The target is a bacterial nuclease, or possibly one domain of it: MTKRWVINASPIISLTKIDRIHLLEQLCDKMVIPQGVADEIKLGGYNDSAAIWIEKHAQPFIQPVSVIDPKVANWDLGLGESHVLSWAIEHSGYEAVLDDLAARKAAKVLQIPVRGTISVVILAKQQGFITSVREDLESLIEVGLRISPTLMKQAIALAGEA

The starting minibinder is: QASSSRAARRLAALLRYFAAFLSLLAAINERARNRDEKDDDDDDDDDDDDDGGADYDDEDLEFLAQNFLRDMYSLLV

Predicted complex (target, then binder):
């Protein structure tokens, strides 16, 4: 049950906005944030809670990714997604944590294990680290994550919530 | 003995997760059936698929199912 995660910007940004960034360290045994992802977060907001978290707490998890794998490059993903997937290709046993659908489709084709922020929240409930998936998903929606009604309903049901 | 009580709790948990998973599979199948019917009428077919960024829609139901299966195995072992 060793979880190794390589994490993109969107899960970090979303979880810091709802005060749940600590879940990433609680849920995985080894966490990697590619330098390109850290750089994107810093460029996106000078007073952003995610930029503050990167600066103050994330340094032990930051790793360089100097080469984007050609199989990943063919998908024309963002820089962060490309670094995350390139890390997972080179380092066996890593699951990519990212929200972009095109990136998750690319991960599936490349046989890279993948999950999004919604699945992180469901896992946190299943392991007893949070009390309500519904409340945390509603918080994610308030800070800008768009979730279809059908997917929202199924995520809540999988968490055992009425 | 404590093992029979633990087994009963594990079975109850498995049944709840299994029921939720079956509901998720039904939603996946319903989406596939509805897409086939709708595609006959709508040749302009990708306006509702907004793939820009962190959005989650009904195409993600299969990812949700895959993640749940992997996580449930970890929780029950």
């Amino acid at each position: 049950m060793t979880k190794r995660w390589v994490i993109n910007a969107s899960p970090i940004i979303s979880l810091t906005k709802i005060d749940r960034i600590h879940l990433l360290e609680q849920l995985c045994d080894k966490m990697v944030i590619p330098q390109g992802v850290a750089d994107e977060i810093k460029l996106g907001g000078y007073n952003d809670s995610a930029a503050i978290w990167i600066e103050k707490h994330a340094q032990p998890f930051i790793q360089p990714v100097s080469v984007i794998d050609p199989k990943v490059a063919n998908w024309d993903l963002g820089l962060g997604e490309s670094h995350v997937l390139s890390w997972a290709i080179e380092h066996s046993g890593y699951e990519a944590v990212l929200d972009d659908l095109a990136a998750r489709k690319a991960a599936k084709v490349l046989q890279i294990p993948v999950r999004g922020t919604i699945s992180v929240v469901i896992l946190a409930k299943q392991q007893g680290f949070i009390t309500s998936v519904r409340e945390d998903l509603e918080s994610l929606i308030e800070v800008g994550l768009r979730i279809s009604p059908t997917l929202m309903k199924q995520a809540i049901a999988l968490a055992g919530e009425a | 003995q404590a093992s029979s009580s633990r087994a009963a709790r594990r079975l109850a948990a498995l049944l709840r997760y299994f029921a939720a998973f079956l509901s998720l599979l039904a939603a996946i199948n319903e989406r596939a059936r509805n897409r086939d019917e709708k595609d006959d009428d709508d040749d302009d077919d990708d306006d509702d698929d907004d793939d820009g960024g962190a959005d989650y829609d009904d195409e993600d139901l299969e990812f949700l199912a895959q993640n749940f299966l992997r996580d449930m195995y970890s929780l029950l072992v």

All structures and binding effects described here are computed predictions, not laboratory measurements.

Against the starting design, do Y17→R and Q66→E help, hurt, or make no difference? The binder's Y17 only grazes the target's Q126 and L158, and its Q66 hardly reaches the target's K108.

Result: They help predicted binding greatly, and this variant becomes the working design. R17 hydrogen-bonds to the target's Q126 and L158 backbone, while E66 forms a salt bridge with target K108. Turning marginal contacts into polar pairings probably explains the gain, though neither replacement is tested alone.

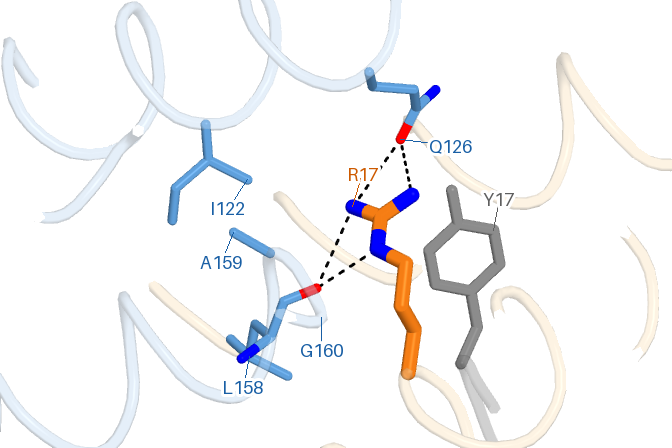
Y17→R near target Q126, L158 and A159, with the old side chain gray, the new one orange and target residues blue. In every panel, a dashed line is a polar contact in that particular model; the text counts only contacts that most of the models share.

If we swap in E59→A, D60→Q and S74→D, does the modelled hold change? Binder E59 and D60 form salt bridges with target K105 and R104 and rest against L101 and L151, respectively. Binder S74 brushes target Q126.

Result: Yes, the binder is predicted to hold on better, and all three replacements join the working design. A59 keeps target L101, Q60 hydrogen-bonds to target R104, and D74 pairs with target K3. Binder D57 also gains a hydrogen bond to target S148. The new interactions apparently outweigh the lost salt bridges.

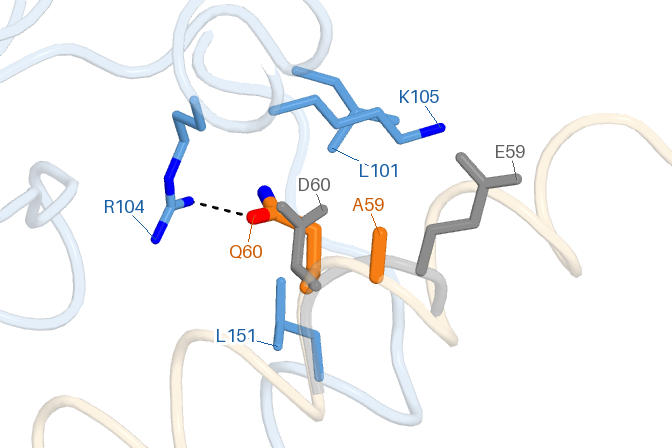
D60→Q and E59→A beside target L101, R104, K105 and L151.

Which should bind more strongly, the working design or a variant with A20→P and D45→E? In the binder's first helix, A20 lies against target A157 and L158; its loop residue D45 makes no lasting contact.

Result: The working design, by a wide predicted margin. P20 touches the same residues, but binder R17 and D71 lose their hydrogen bonds to target Q126. Proline lacks a backbone hydrogen-bond donor and may distort the helix.

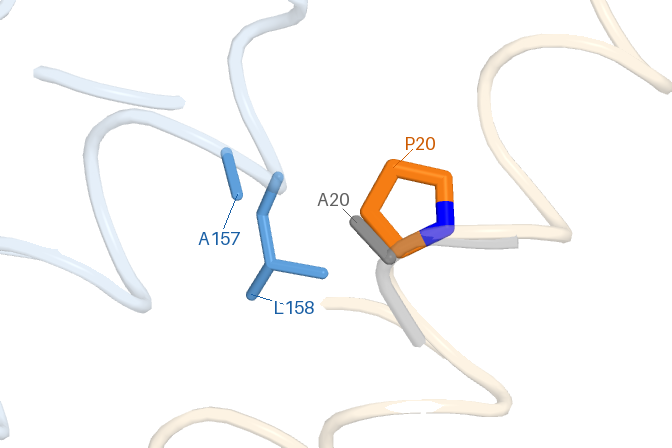
A20→P beside target A157 and L158.

True or false: L64→W, N67→E and L75→N would favor predicted binding? In the binder's second helix, L64 nestles against target Q154, A155 and L158, N67 hydrogen-bonds to the target's V114 backbone, and L75 leans on target Q126.

Result: False; they are predicted to disfavor it strongly. The variant cannot be placed reliably on the target, so its contacts are unknown. Crowding by tryptophan is one possible cause.

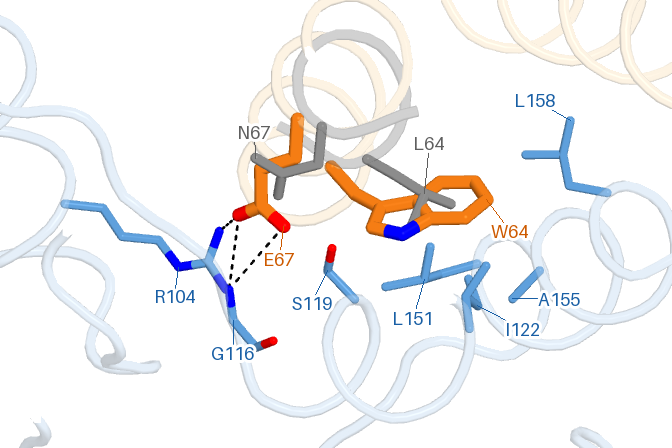
L64→W and N67→E among target R104, S119, I122, L151 and L158.

How do F21→Y and D71→S rate: helpful, harmful or neutral? Binder F21 skims target L158, while binder D71 makes a salt bridge with the target's R115, touches its L123 and forms a backbone hydrogen bond to its Q126.

Result: Harmful to predicted binding. Y21 remains peripheral, and S71 offers only a hydrogen bond to target R115. A short, neutral serine is probably a poorer partner for that arginine.

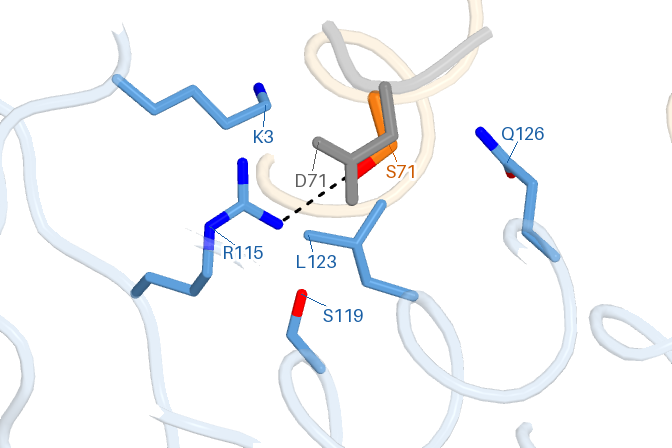
D71→S near target K3, R115, L123 and Q126.

Does the modelled grip change with A20→Y, F63→R and D71→M? Binder A20 meets target A157 and L158, F63 lies among target L101, R104, K108 and V114, and D71 pairs with target R115.

Result: Yes, the binder is predicted to lose much of its hold, and no dependable arrangement emerges. This step brings positive charge to an already positive patch, removes an acid and enlarges a small residue; any of these could be responsible.

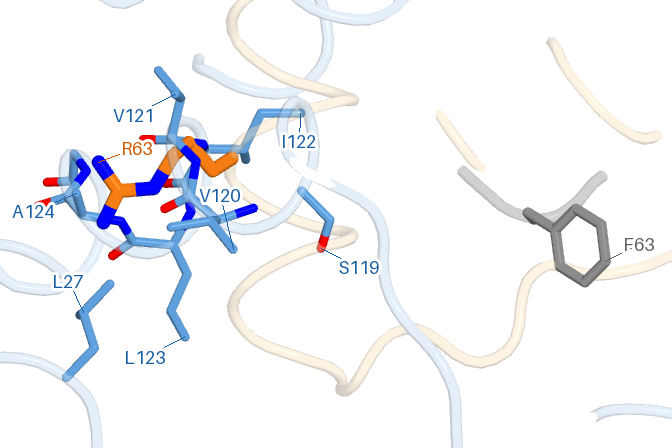
F63→R, with the variant laid onto the earlier design's pose, shown with target L27 and S119 through K125.

Rank L24→F with D74→E against the working design: which should bind better? Binder L24 rests on target Q154 and L158, and D74 pairs with target K3.

Result: The working design is predicted to be far stronger. Both new residues keep their partners, but binder R17 rearranges, losing its hydrogen bond to the target's L158 backbone. The bulkier ring may disturb how the first helix sits, although the longer acid could contribute.

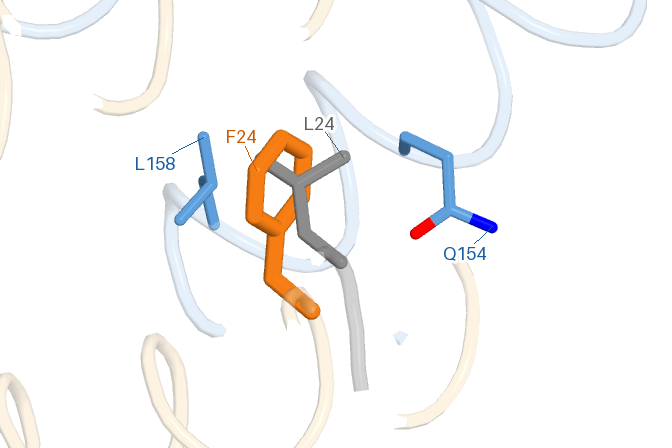
L24→F beside target Q154 and L158.

True or false: F21→D and L61→Y would improve computed binding? Binder F21 has only a glancing contact with target L158, whereas L61 fits against target T150, L151 and Q154.

Result: False; computed binding is much poorer, with no trustworthy placement to inspect. Aspartate may be unwelcome beside a leucine, or tyrosine too large for its spot.

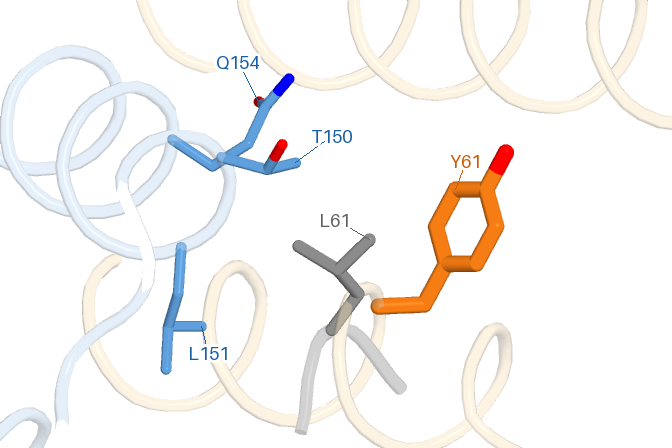
L61→Y, with the variant laid onto the earlier design's pose, near target T150, L151 and Q154.

Do F18→N and N67→E help, hurt, or neither? Binder F18 has no stable target contact. Binder N67 hydrogen-bonds to the target's V114 backbone and lies against its R115 and S119.

Result: They hurt predicted binding badly. E67 gains a salt bridge with target R104 and moves its hydrogen bond to the target's G116 backbone, while binder R17 and D57 lose hydrogen bonds. The new pairing may come at the expense of overall fit, or F18 may support the binder's own fold.

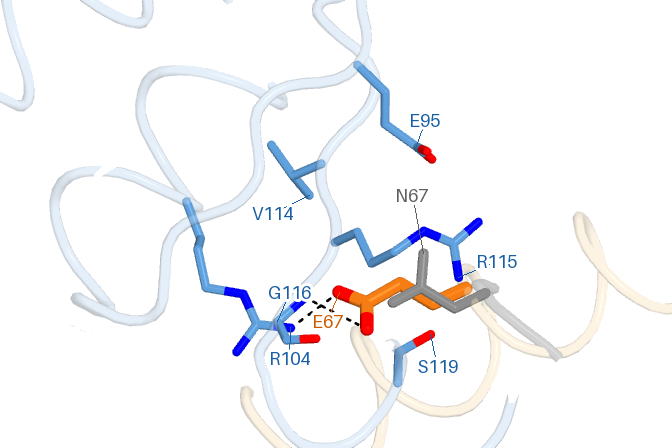
N67→E among target R104, V114, R115, G116 and S119.

With R17→K, L61→F and F63→M, is the binder expected to hold on differently? Its R17 hydrogen-bonds to target Q126 and L158, its L61 touches target T150, L151 and Q154, and its F63 covers target L101, R104, K108 and V114.

Result: Yes, its predicted hold is far weaker. K17 finds no steady partner, F61 loses target T150, and M63 trades target L101 and K108 for R115 and G116. Lysine keeps the charge but lacks arginine's branched hydrogen-bonding tip, suggesting that charge alone cannot maintain those contacts.

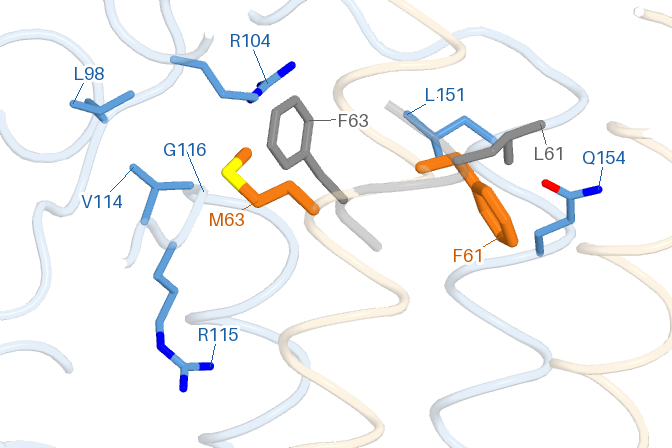
F63→M and L61→F near target R104, V114, L151 and Q154.

Which ranks higher, the working design or a version carrying L24→A and D57→G? Binder L24 contacts target Q154 and L158, and D57 hydrogen-bonds to target S148.

Result: The working design is expected to bind much more strongly. A24 scarcely reaches target Q154, G57 has no lasting contact, and binder Q60 loses its hydrogen bond to target R104. Both replacements remove contacting atoms, and glycine may also loosen the second helix.

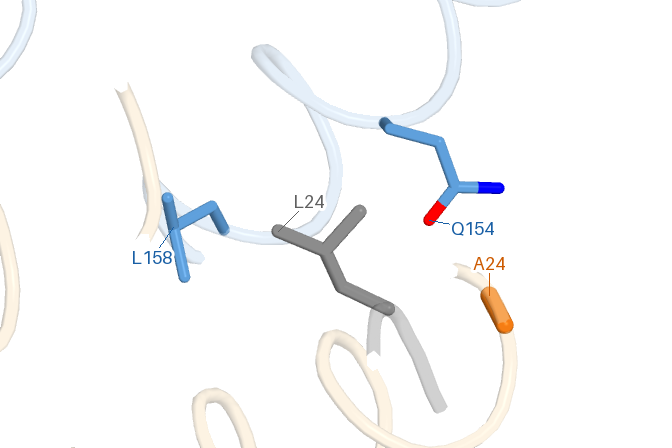
L24→A beside target Q154 and L158.

True or false: L24→D and F63→L would favor binding in the model? Binder L24 sits against target Q154 and L158, while the F63 ring spans target L101, R104, K108 and V114.

Result: False; modelled binding falls sharply, and the binder shifts on the target. D24 loses steady contact, and L63 retains only target R104 and V114. An acid probably suits the surface of target L158 poorly, and leucine covers less area than the ring.

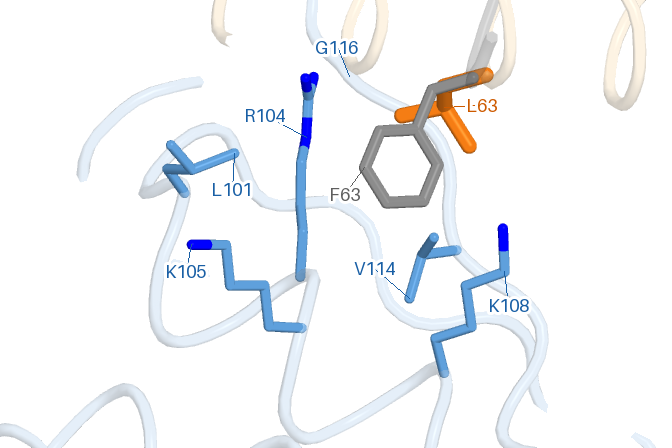
F63→L among target L101, R104, K108 and V114.

Is a step with Y56→L, L64→M and D74→G helpful, harmful or neutral? Binder Y56 touches target L101 and R146, L64 touches target Q154, A155 and L158, and D74 pairs with target K3.

Result: Harmful, according to the prediction. M64 extends to target I122 and L151, but L56 loses target R146 and G74 cannot make the salt bridge. The added packing seemingly fails to repay those losses.

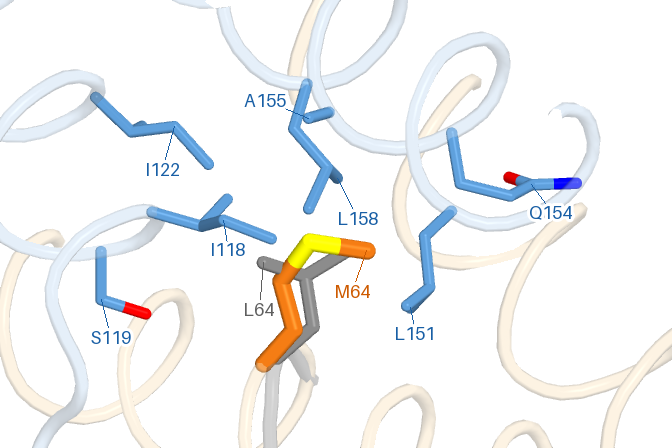
L64→M among target I122, L151, Q154, A155 and L158.

If we introduce F63→Y, E66→I and F68→Y, does the predicted hold change? Binder F63 occupies the patch around target L101, R104 and V114, E66 pairs with target K108, and F68 rests on target L158.

Result: Yes, it is predicted to weaken greatly. Y63 keeps only target V114, I66 gives up the salt bridge, and Y68 stays on target L158. The added hydroxyls may be awkward to bury, but their cost cannot be separated from that of the lost charge pair.

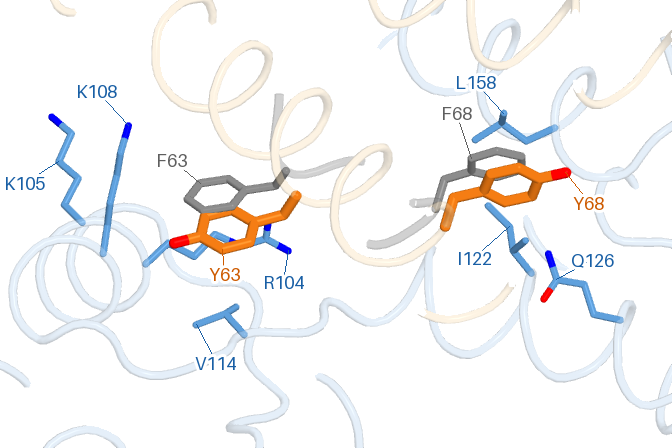
F63→Y and F68→Y near target R104, K108, V114 and L158.

Between the working design and a variant with R16→T and A59→D, which should bind more tightly? Binder R16 just brushes target G160, and A59 touches target L101.

Result: Neither; their predicted binding is about equal, and the working design stays. T16 has no steady contact, while D59 keeps target L101 and adds a salt bridge with target K105. As the earlier removal of binder E59 suggests, this bridge seems to add little, perhaps because water competes for the charges.

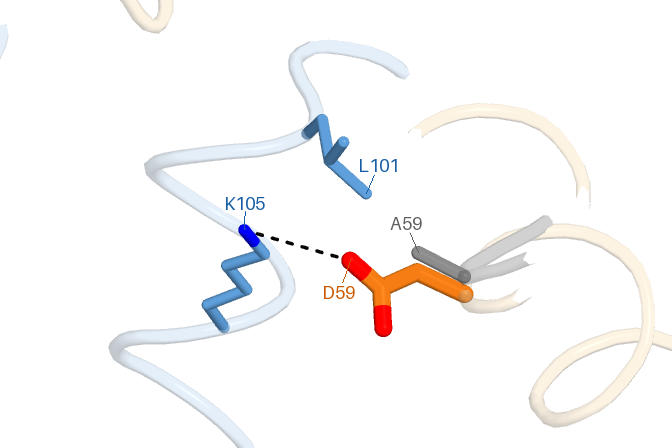
A59→D beside target L101 and K105.

True or false: R17→M, A20→L and D57→F would strengthen predicted binding? Binder R17 hydrogen-bonds to target Q126 and L158, A20 tucks against target A157 and L158, and D57 hydrogen-bonds to target S148.

Result: False; a large loss is predicted. M17 and L20 only graze the target, and F57 touches target S148 without bonding to it. These nonpolar side chains cannot reproduce the hydrogen bonds, and leucine may be too big for the alanine's place.

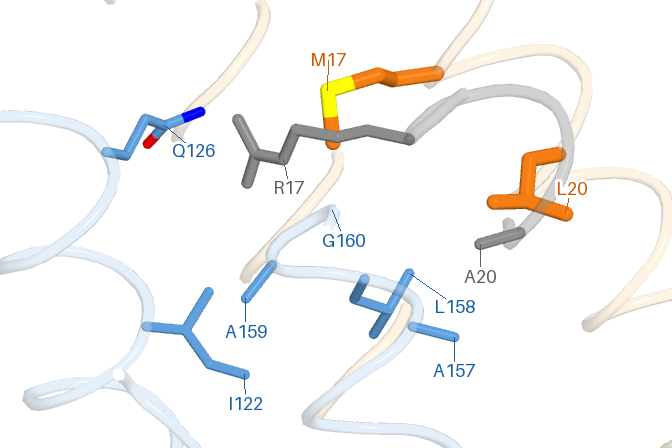
R17→M and A20→L near target Q126 and A157 through G160.

Do R31→W, Q60→S and F68→I help, hurt, or leave things alone? Binder R31 skims target T150, Q60 hydrogen-bonds to target R104 and touches target L151, and F68 leans on target L158.

Result: They hurt computed binding severely. W31 has no steady contact, yet S60 preserves both interactions and I68 adds target I122. Elsewhere, binder Y56 loses target L101 and binder D57 its bond to target S148, but other contacts appear. The contacts do not clearly explain so large a drop.

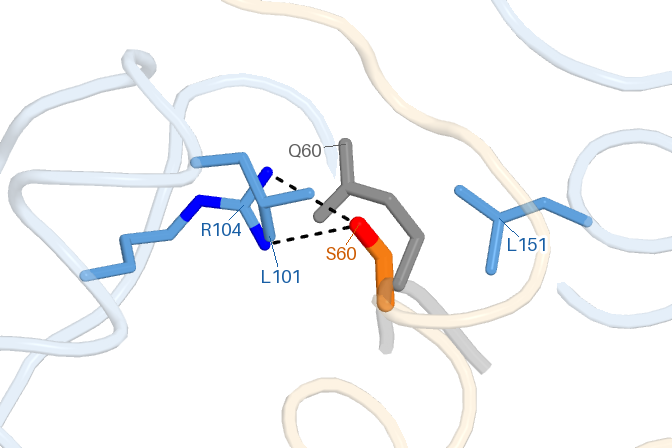
Q60→S near target L101, R104 and L151.

Would R17→H and F63→R alter the modelled grip? Binder R17 hydrogen-bonds to the target's Q126 and L158 backbone, and F63 lies among target L101, R104, K108 and V114.

Result: Yes, the modelled grip is much weaker. H17 keeps the backbone bond but loses target Q126. R63 sits close to target R104, likely repelling it, and the salt bridge from binder E66 to target K108 disappears.

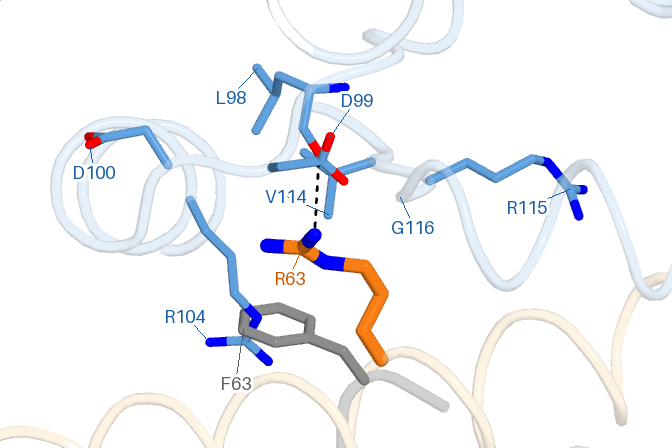
F63→R near target R104, V114, R115 and G116.

Rank F21→L with L24→M against the working design: which should bind more strongly? Binder F21 lightly touches target L158, and L24 rests against target Q154 and L158.

Result: Neither; they look equivalent in the prediction, so the working design is kept. L21 now settles against target L158, and M24 preserves both contacts. Flexible, nonpolar methionine is probably close enough to leucine in size to fill the same space.

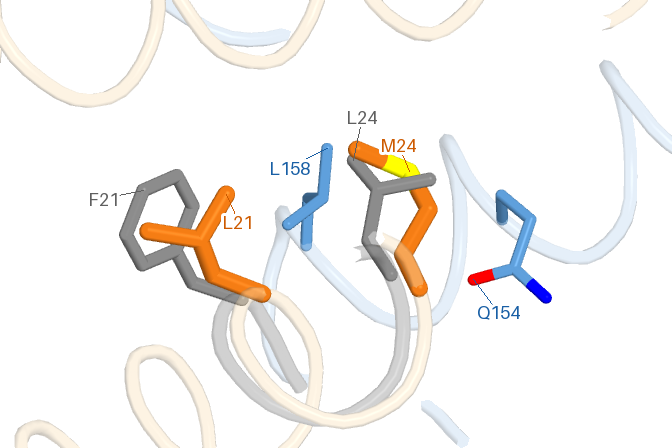
L24→M and F21→L beside target Q154 and L158.

The best design overall carries Y17→R, E59→A, D60→Q, Q66→E and S74→D, and is predicted to bind far better than the start, with a confidently modelled interface: QASSSRAARRLAALLRRFAAFLSLLAAINERARNRDEKDDDDDDDDDDDDDGGADYDDAQLEFLAENFLRDMYDLLV

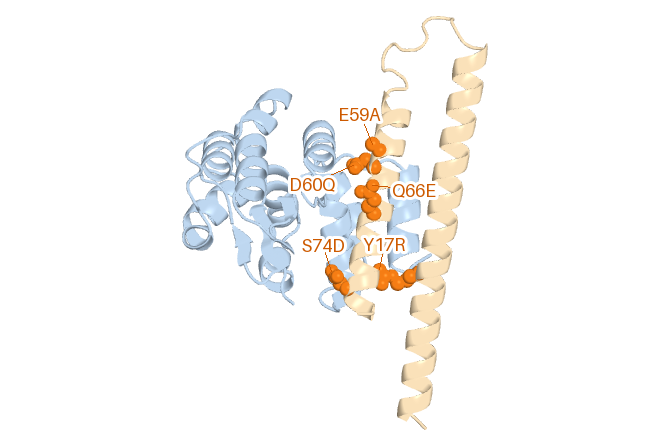
The whole final complex, with the target pale blue, the binder pale orange and side chains that differ from the start as orange spheres.

What does this target want from a binder? Because replacements come in groups, each position's role is an inference. The predictions favor a closely fitted nonpolar center: a small A20, leucine or methionine at 24, and L61, L64 and F68 against the target's helix from T150 to L158. They also favor phenylalanine at binder position 63, over target L101, R104, K108 and V114.

Around that center, they favor hydrogen bonds from binder R17 to the target's Q126 and L158 backbone, from D57 to target S148, from Q60 to target R104, and from N67 to the target's V114 backbone. Acids at binder positions 66, 71 and 74 complement target K108, R115 and K3, whereas an acid at 59 appears optional.

The predictions argue against proline or bulk at binder position 20, aromatic rings in place of the interface leucines, a tiny or acidic residue at 24, and positive charge at 63. Even similar-looking substitutes for R17 and F63 appear only in much poorer variants, and an extra salt bridge does not by itself ensure better predicted binding.